A nanobody against the flagellar protein FlgN

The target is FlgN, a flagellar protein from Bacillota, and the chain used here may represent one domain of it.

Target sequence: MSAAALTELTRLLEEQVQLYRTLNELAGRKEEALRLADVEAVEQINKLEQALVVKGGRLEKQRYEAQADLAVAWGVPVAELTLRAIAERADWATVARCRAAGAELGKLLAELEERNARCASIIAGALELVKRTLGGVAAGKNLVDRRV

Starting nanobody sequence: EVQLVESGGGLVQPGGSLRLSCAASGRTGGLGLMAWFRQAPGQEREFVAGISVRSGTTLYADSVRGRFTNSRDNSKNTLYLQMNSLRAEDTAVYYCAAAQMSTLIFLDEPDEFAYWGQGTLVTVSS

Computed backbone of the complex, before any changes:
Amino acid sequence: MSAAALTELTRLLEEQVQLYRTLNELAGRKEEALRLADVEAVEQINKLEQALVVKGGRLEKQRYEAQADLAVAWGVPVAELTLRAIAERADWATVARCRAAGAELGKLLAELEERNARCASIIAGALELVKRTLGGVAAGKNLVDRRV
Amino acid sequence: EVQLVESGGGLVQPGGSLRLSCAASGRTGGLGLMAWFRQAPGQEREFVAGISVRSGTTLYADSVRGRFTNSRDNSKNTLYLQMNSLRAEDTAVYYCAAAQMSTLIFLDEPDEFAYWGQGTLVTVSS
């Protein structure tokens, strides 16, 4: 049994859970700030997000490496590193902890992607409104350029 | 957001066949994996079959390998499960599920799937 490698994977998943809970909270606050057109709040939230996104990338790389190490140790393709495969090789308590962390992380990742998509949609809508306003100003500029 | 609607469930005799369909609609462009899960009375939801949206690569639970075939019609955003040589233990509510590949840690874990259909009942009985 590669108990140390599975313990490390589980710890990394749990660290990712805490990080992505924080990122989800920030994304929710950013969505609200965008709806209120609160530019200063959006800028503050973006700064807080930046450091956490960098940490997220490092943790994700470490998790992938832990999964690859387990796959090699168990002689299976990484894609077959399923909860069933873990259950065949580890005690119930270890499986339960790993399952819980994986399920929560997957949920948080999905929620964050949906929240970020909504933020992007709000931003795109605001840009479209600005473009129509500038188009209207350009049309009004033609009227102002008319001379008596 | 994605909506999944299953169809094709019904009553069938042991040894018979049934084909389930799952129509996907909404913001489906980010989906990476579509899967079938099933739940028998008093049991937890169980992975049956999955298919990668991009590659078409399939994964099957050992209990259905060789009897069930998972496939996808890209032009209709529809997932199919062809179920052959049905047995009494295949009786369950069958659910279509979907997730982005980037959000899946363990491919057989139902709690990692963000999108679910309402289910379609399959009964295998004499």

The site is mostly helical. It combines a nonpolar patch around target Leu13, Leu83, Gly102 and Leu105 with polar residues such as Thr82, Arg99 and Glu113. The starting binder meets it mainly through CDR3, its third antigen-binding loop. Residues are numbered sequentially along each chain, without an antibody numbering scheme. All structures here are models, and every effect on binding is predicted from them rather than measured. Each design is made from, and compared with, the best so far, called the baseline.

The first mutation, E109D in CDR3, is predicted to diminish binding. Binder Glu109 rests against target Leu83 and forms a salt bridge with Arg99, whereas the aspartate variant cannot be placed reliably. Aspartate keeps the charge but is one methylene shorter, so reach may matter. Glutamate stays.

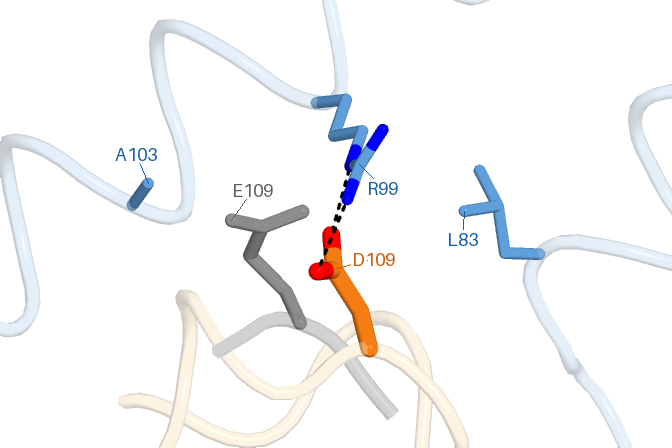
E109D beside target Leu83, Arg99 and Ala103, with the old side chain in gray, the new one in orange and target residues in blue. The close-ups each come from a single predicted structure, whose polar contacts are dashed; the discussion ignores those that don't recur across predictions.

M101G, also in CDR3, brings a large predicted gain. Binder Met101 has no steady contact with the target, and the glycine only grazes target Leu109, but the pose shifts. Binder Arg27 in CDR1 now forms a salt bridge with target Glu113 and touches Ala117. Meanwhile binder Gln100 loses its hydrogen bond to target Glu113, and binder Thr103 and Ile105 leave target Leu109 and Gly102, respectively. A small, flexible residue may let the loop settle differently. This design becomes the baseline.

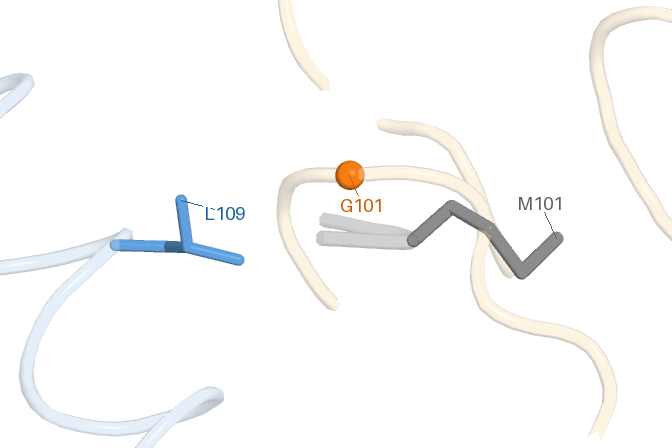
M101G near target Leu109, with the old binder laid onto the new pose.

On this new baseline, E109D is strongly disfavored by the calculation. Aspartate keeps both the contact with target Leu83 and the salt bridge to Arg99. Elsewhere, binder Phe106 gains contact with target Leu83 and Cys98, while binder Asp111 leaves target Ala103. These changes do not clearly explain the loss, though a shorter acid might pull the loop out of position. The mutation is dropped.

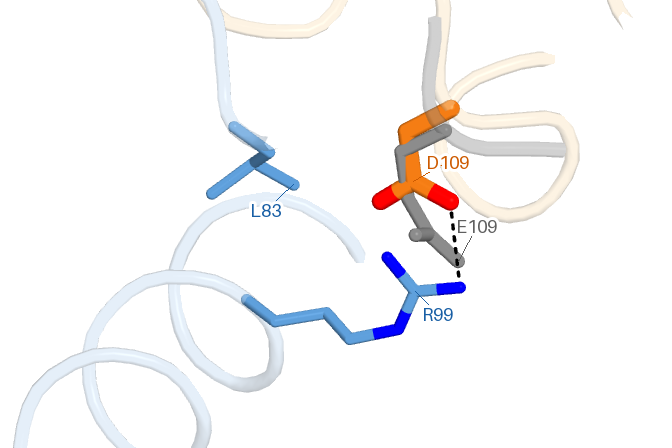
E109D with target Leu83 and Arg99.

With E112K in CDR3, predicted affinity falls sharply. Binder Glu112 only brushes target Gly102, Ala103, Leu105 and Gly106, yet the lysine variant has no dependable pose. A positive charge may be unwelcome near target Arg99. The baseline is unchanged.

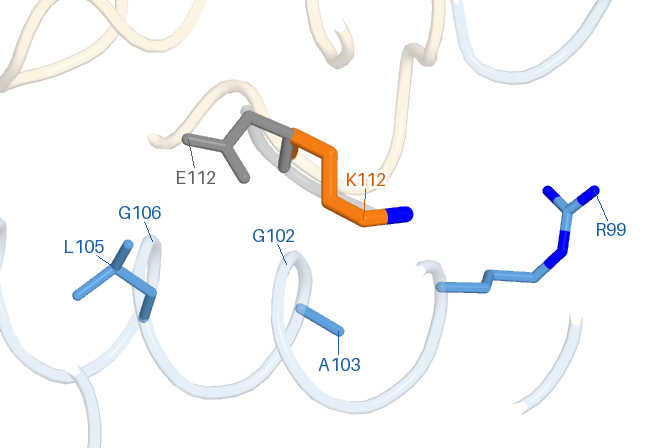
E112K with target Arg99, Gly102, Ala103, Leu105 and Gly106.

D108S in CDR3 gives a large predicted loss and is set aside. Binder Asp108 hydrogen-bonds to target Thr82 and to the backbone of Arg84, and also forms a salt bridge with that arginine. Serine, shorter and uncharged, probably cannot sustain this network, and the placement of the variant is uncertain.

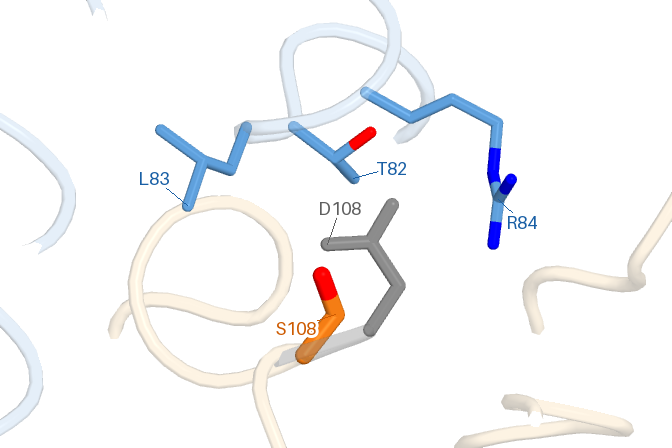
D108S with target Thr82, Leu83 and Arg84, the variant laid onto the earlier design's pose.

T103S in CDR3 is disfavored by the calculation. Binder Thr103 lies against target Arg63. Serine hydrogen-bonds to that arginine instead, and binder Leu104 picks up a contact with target Ala79. The new bond, which must compete with water, apparently does not repay the loss of the methyl group. Threonine is kept.

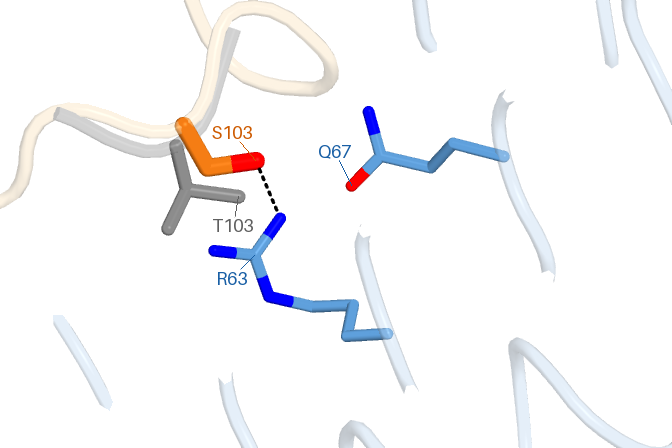
T103S with target Arg63 and Gln67.

D108N is predicted to diminish binding greatly. Asparagine has nearly the shape of the aspartate that engages target Thr82 and Arg84, but no reliable pose emerges. Together with the serine result, this suggests that the site needs the charged, hydrogen-bond-accepting carboxylate itself. Aspartate remains.

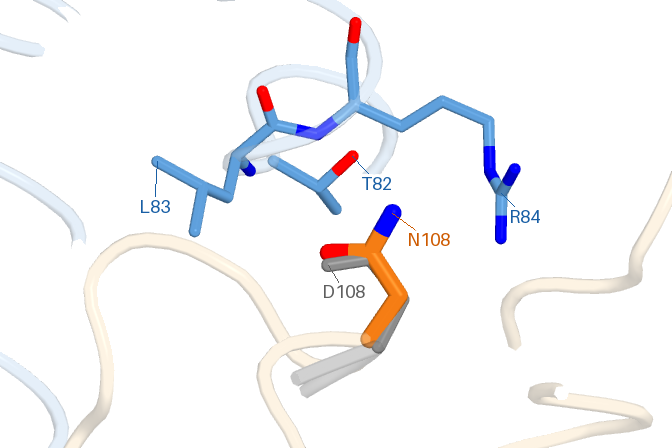
D108N with target Thr82, Leu83 and Arg84, the variant overlaid on the earlier design's pose.

Q100H and T103I, made together in CDR3, are predicted to boost binding. Histidine sits against target Leu109 and Glu113 as glutamine does, and isoleucine takes over threonine's contact with target Arg63. Either the ring or the added nonpolar surface could improve the fit, and this design cannot separate them. Both enter the baseline.

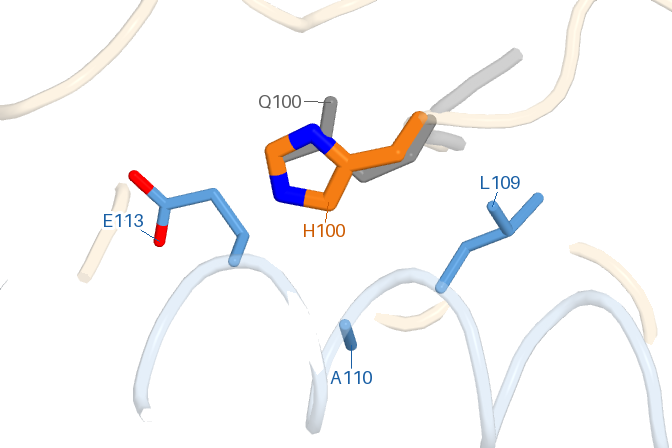
Q100H with target Leu109, Ala110 and Glu113.

Predicted affinity falls steeply with D108R. In the current baseline, binder Asp108 touches and hydrogen-bonds to target Thr82, while the arginine variant cannot be positioned with confidence. A long, positive side chain is probably a poor substitute for a compact acceptor, especially near target Arg84. It is not retained.

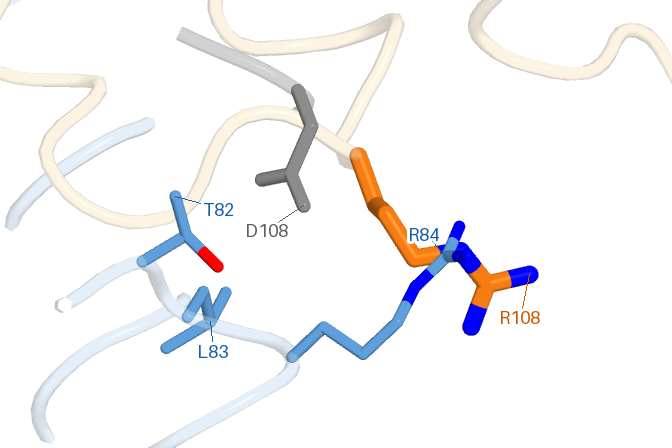
D108R with target Thr82, Leu83 and Arg84, the variant laid onto the earlier design's pose.

The pair L59F in CDR2 and E109Q in CDR3 is strongly disfavored by the calculation. Binder Leu59 lightly touches target Ala79, Glu80 and Thr82, and binder Glu109 meets target Leu83 and pairs with Arg99. The double variant has no trustworthy pose. Neutralizing the salt bridge is a plausible cause, but the bulkier phenylalanine may also contribute. Neither is carried forward.

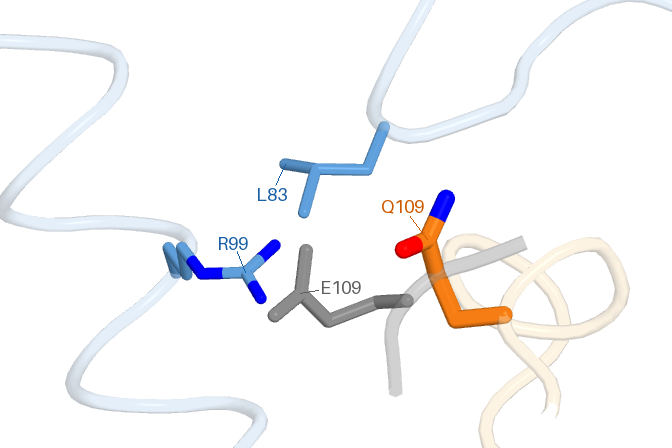
E109Q with target Leu83 and Arg99.

I105R in CDR3 produces a large predicted loss. Binder Ile105 nestles against target Leu9 and Gln67, and its backbone hydrogen-bonds to that of target Leu83. With arginine the pose is unresolved, probably because a long, charged side chain is costly in these largely nonpolar surroundings. Isoleucine stays.

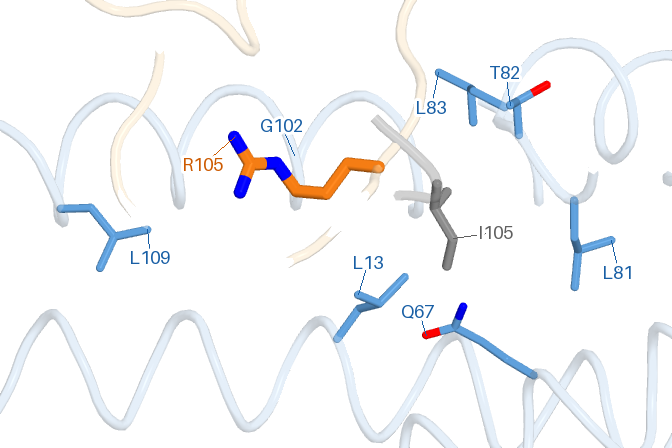
I105R with target Leu13, Gln67, Leu83 and nearby residues, the variant laid onto the earlier design's pose.

F106L in CDR3 is predicted to diminish binding markedly. The ring of binder Phe106 contacts target Leu13 and Gly102, and the leucine variant finds no convincing placement. Glycine leaves an open spot on a helix, which a flat ring may cover better than a smaller, branched side chain. The baseline stands.

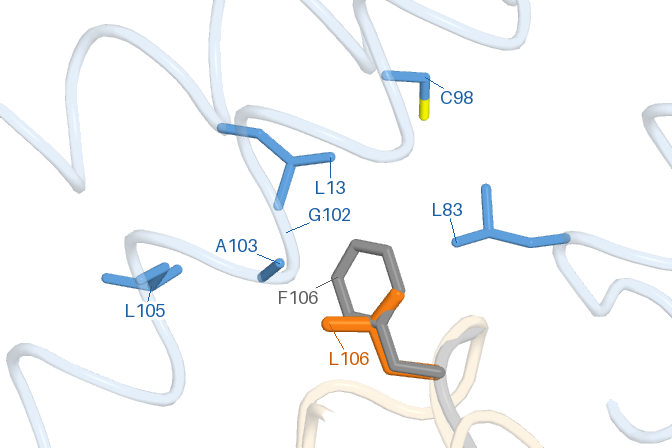
F106L with target Leu13, Leu83, Cys98, Gly102, Ala103 and Leu105.

A114S in CDR3 leaves predicted affinity about the same. Binder Ala114 just reaches target Ala110, while serine hydrogen-bonds to the backbone of target Gly106. That bond may simply replace one with water. Alanine is kept.

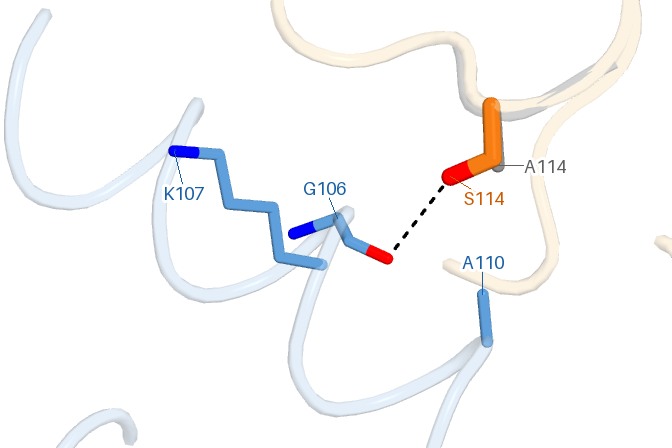
A114S with target Gly106, Lys107 and Ala110.

The calculation strongly disfavors F106G. The mutation removes the whole side chain that meets target Leu13 and Gly102, and leaves the pose in doubt. As with leucine, lost packing is the likely cause, perhaps compounded by a looser backbone. Phenylalanine remains.

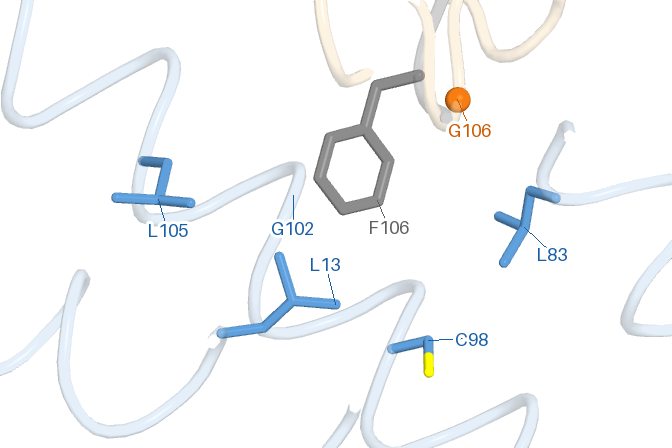
F106G with target Leu13, Leu83, Cys98, Gly102 and Leu105, the variant overlaid on the earlier design's pose.

I103L brings a large predicted loss and is discarded. Leucine still touches target Arg63, but binder Ile105 trades target Leu9 and Gln67 for Thr82, Leu83 and Ile86. Threonine and isoleucine both branch at the beta carbon, whereas serine and leucine do not, so branching near the backbone may help hold the loop in shape.

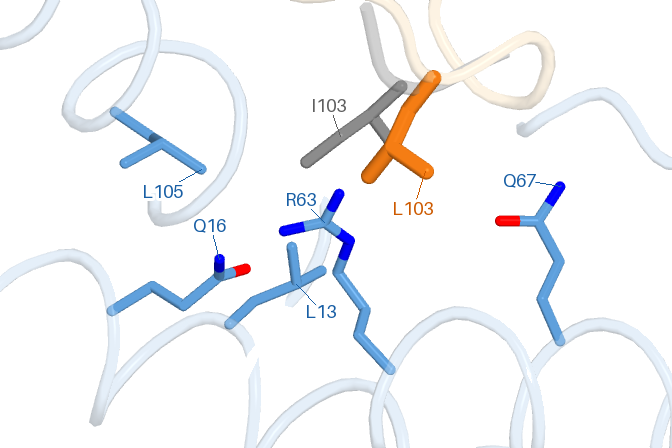
I103L with target Leu13, Gln16, Arg63, Gln67 and Leu105.

With E112Y, predicted affinity rises sharply. Binder Glu112 only skims target Gly102 and Gly106, while tyrosine lies against both and against target Leu105. These glycines are one helical turn apart and probably offer a flat surface better suited to a ring than to charged glutamate or lysine. This design becomes the baseline.

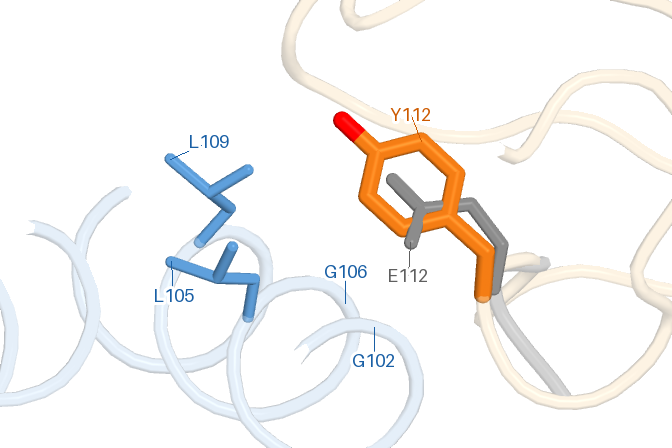
E112Y with target Gly102, Leu105, Gly106 and Leu109.

The reversion H100Q makes essentially no difference to predicted binding. Both residues contact target Leu109, Ala110 and Glu113. This points to T103I as the source of the earlier paired gain, although the background now differs by binder Tyr112. Histidine stays.

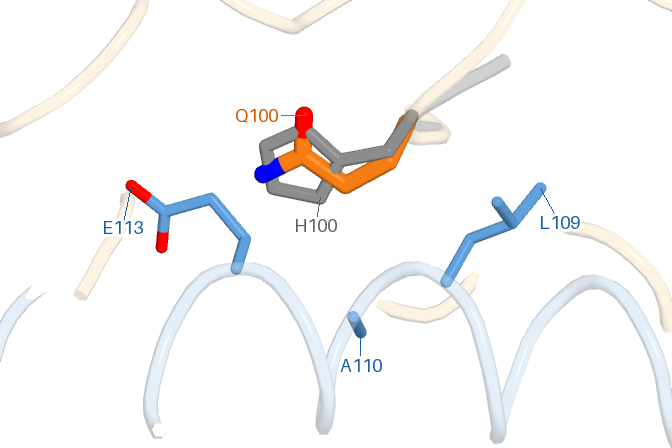
H100Q with target Leu109, Ala110 and Glu113.

The best design overall carries Q100H, M101G, T103I and E112Y. It shows a large predicted gain over the start, and its interface is modelled with confidence.

Final sequence: EVQLVESGGGLVQPGGSLRLSCAASGRTGGLGLMAWFRQAPGQEREFVAGISVRSGTTLYADSVRGRFTNSRDNSKNTLYLQMNSLRAEDTAVYYCAAAHGSILIFLDEPDYFAYWGQGTLVTVSS

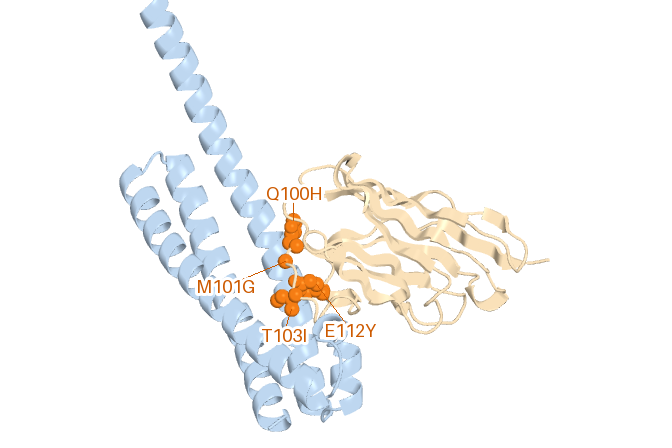
The final complex, with the target in pale blue, the binder in pale orange and the side chains that differ from the start as orange spheres.

Against this site, the predictions favor a CDR3 that covers the helices with nonpolar side chains of particular shapes. Aromatic rings at binder positions 106 and 112 suit the surface around target Leu13, Gly102 and Gly106. Binder Ile105 fits against target Leu9, Leu13 and Gln67, and a beta-branched residue at binder position 103, probably best as isoleucine, lies beside target Arg63. Glycine at binder position 101 accompanies a pose in which binder Arg27 pairs with target Glu113 and, in the final model, Glu114.

The predictions also favor two specific acids on the binder: Asp108 at target Thr82, and Glu109 reaching target Arg99. Binder positions 100 and 114 tolerate the modest exchanges tried. The changes to avoid, by the same calculations, are positive charges at binder positions 105, 108 and 112, a neutral residue at 108, a shorter acid at 109, and loss of the ring at 106 or the beta branch at 103.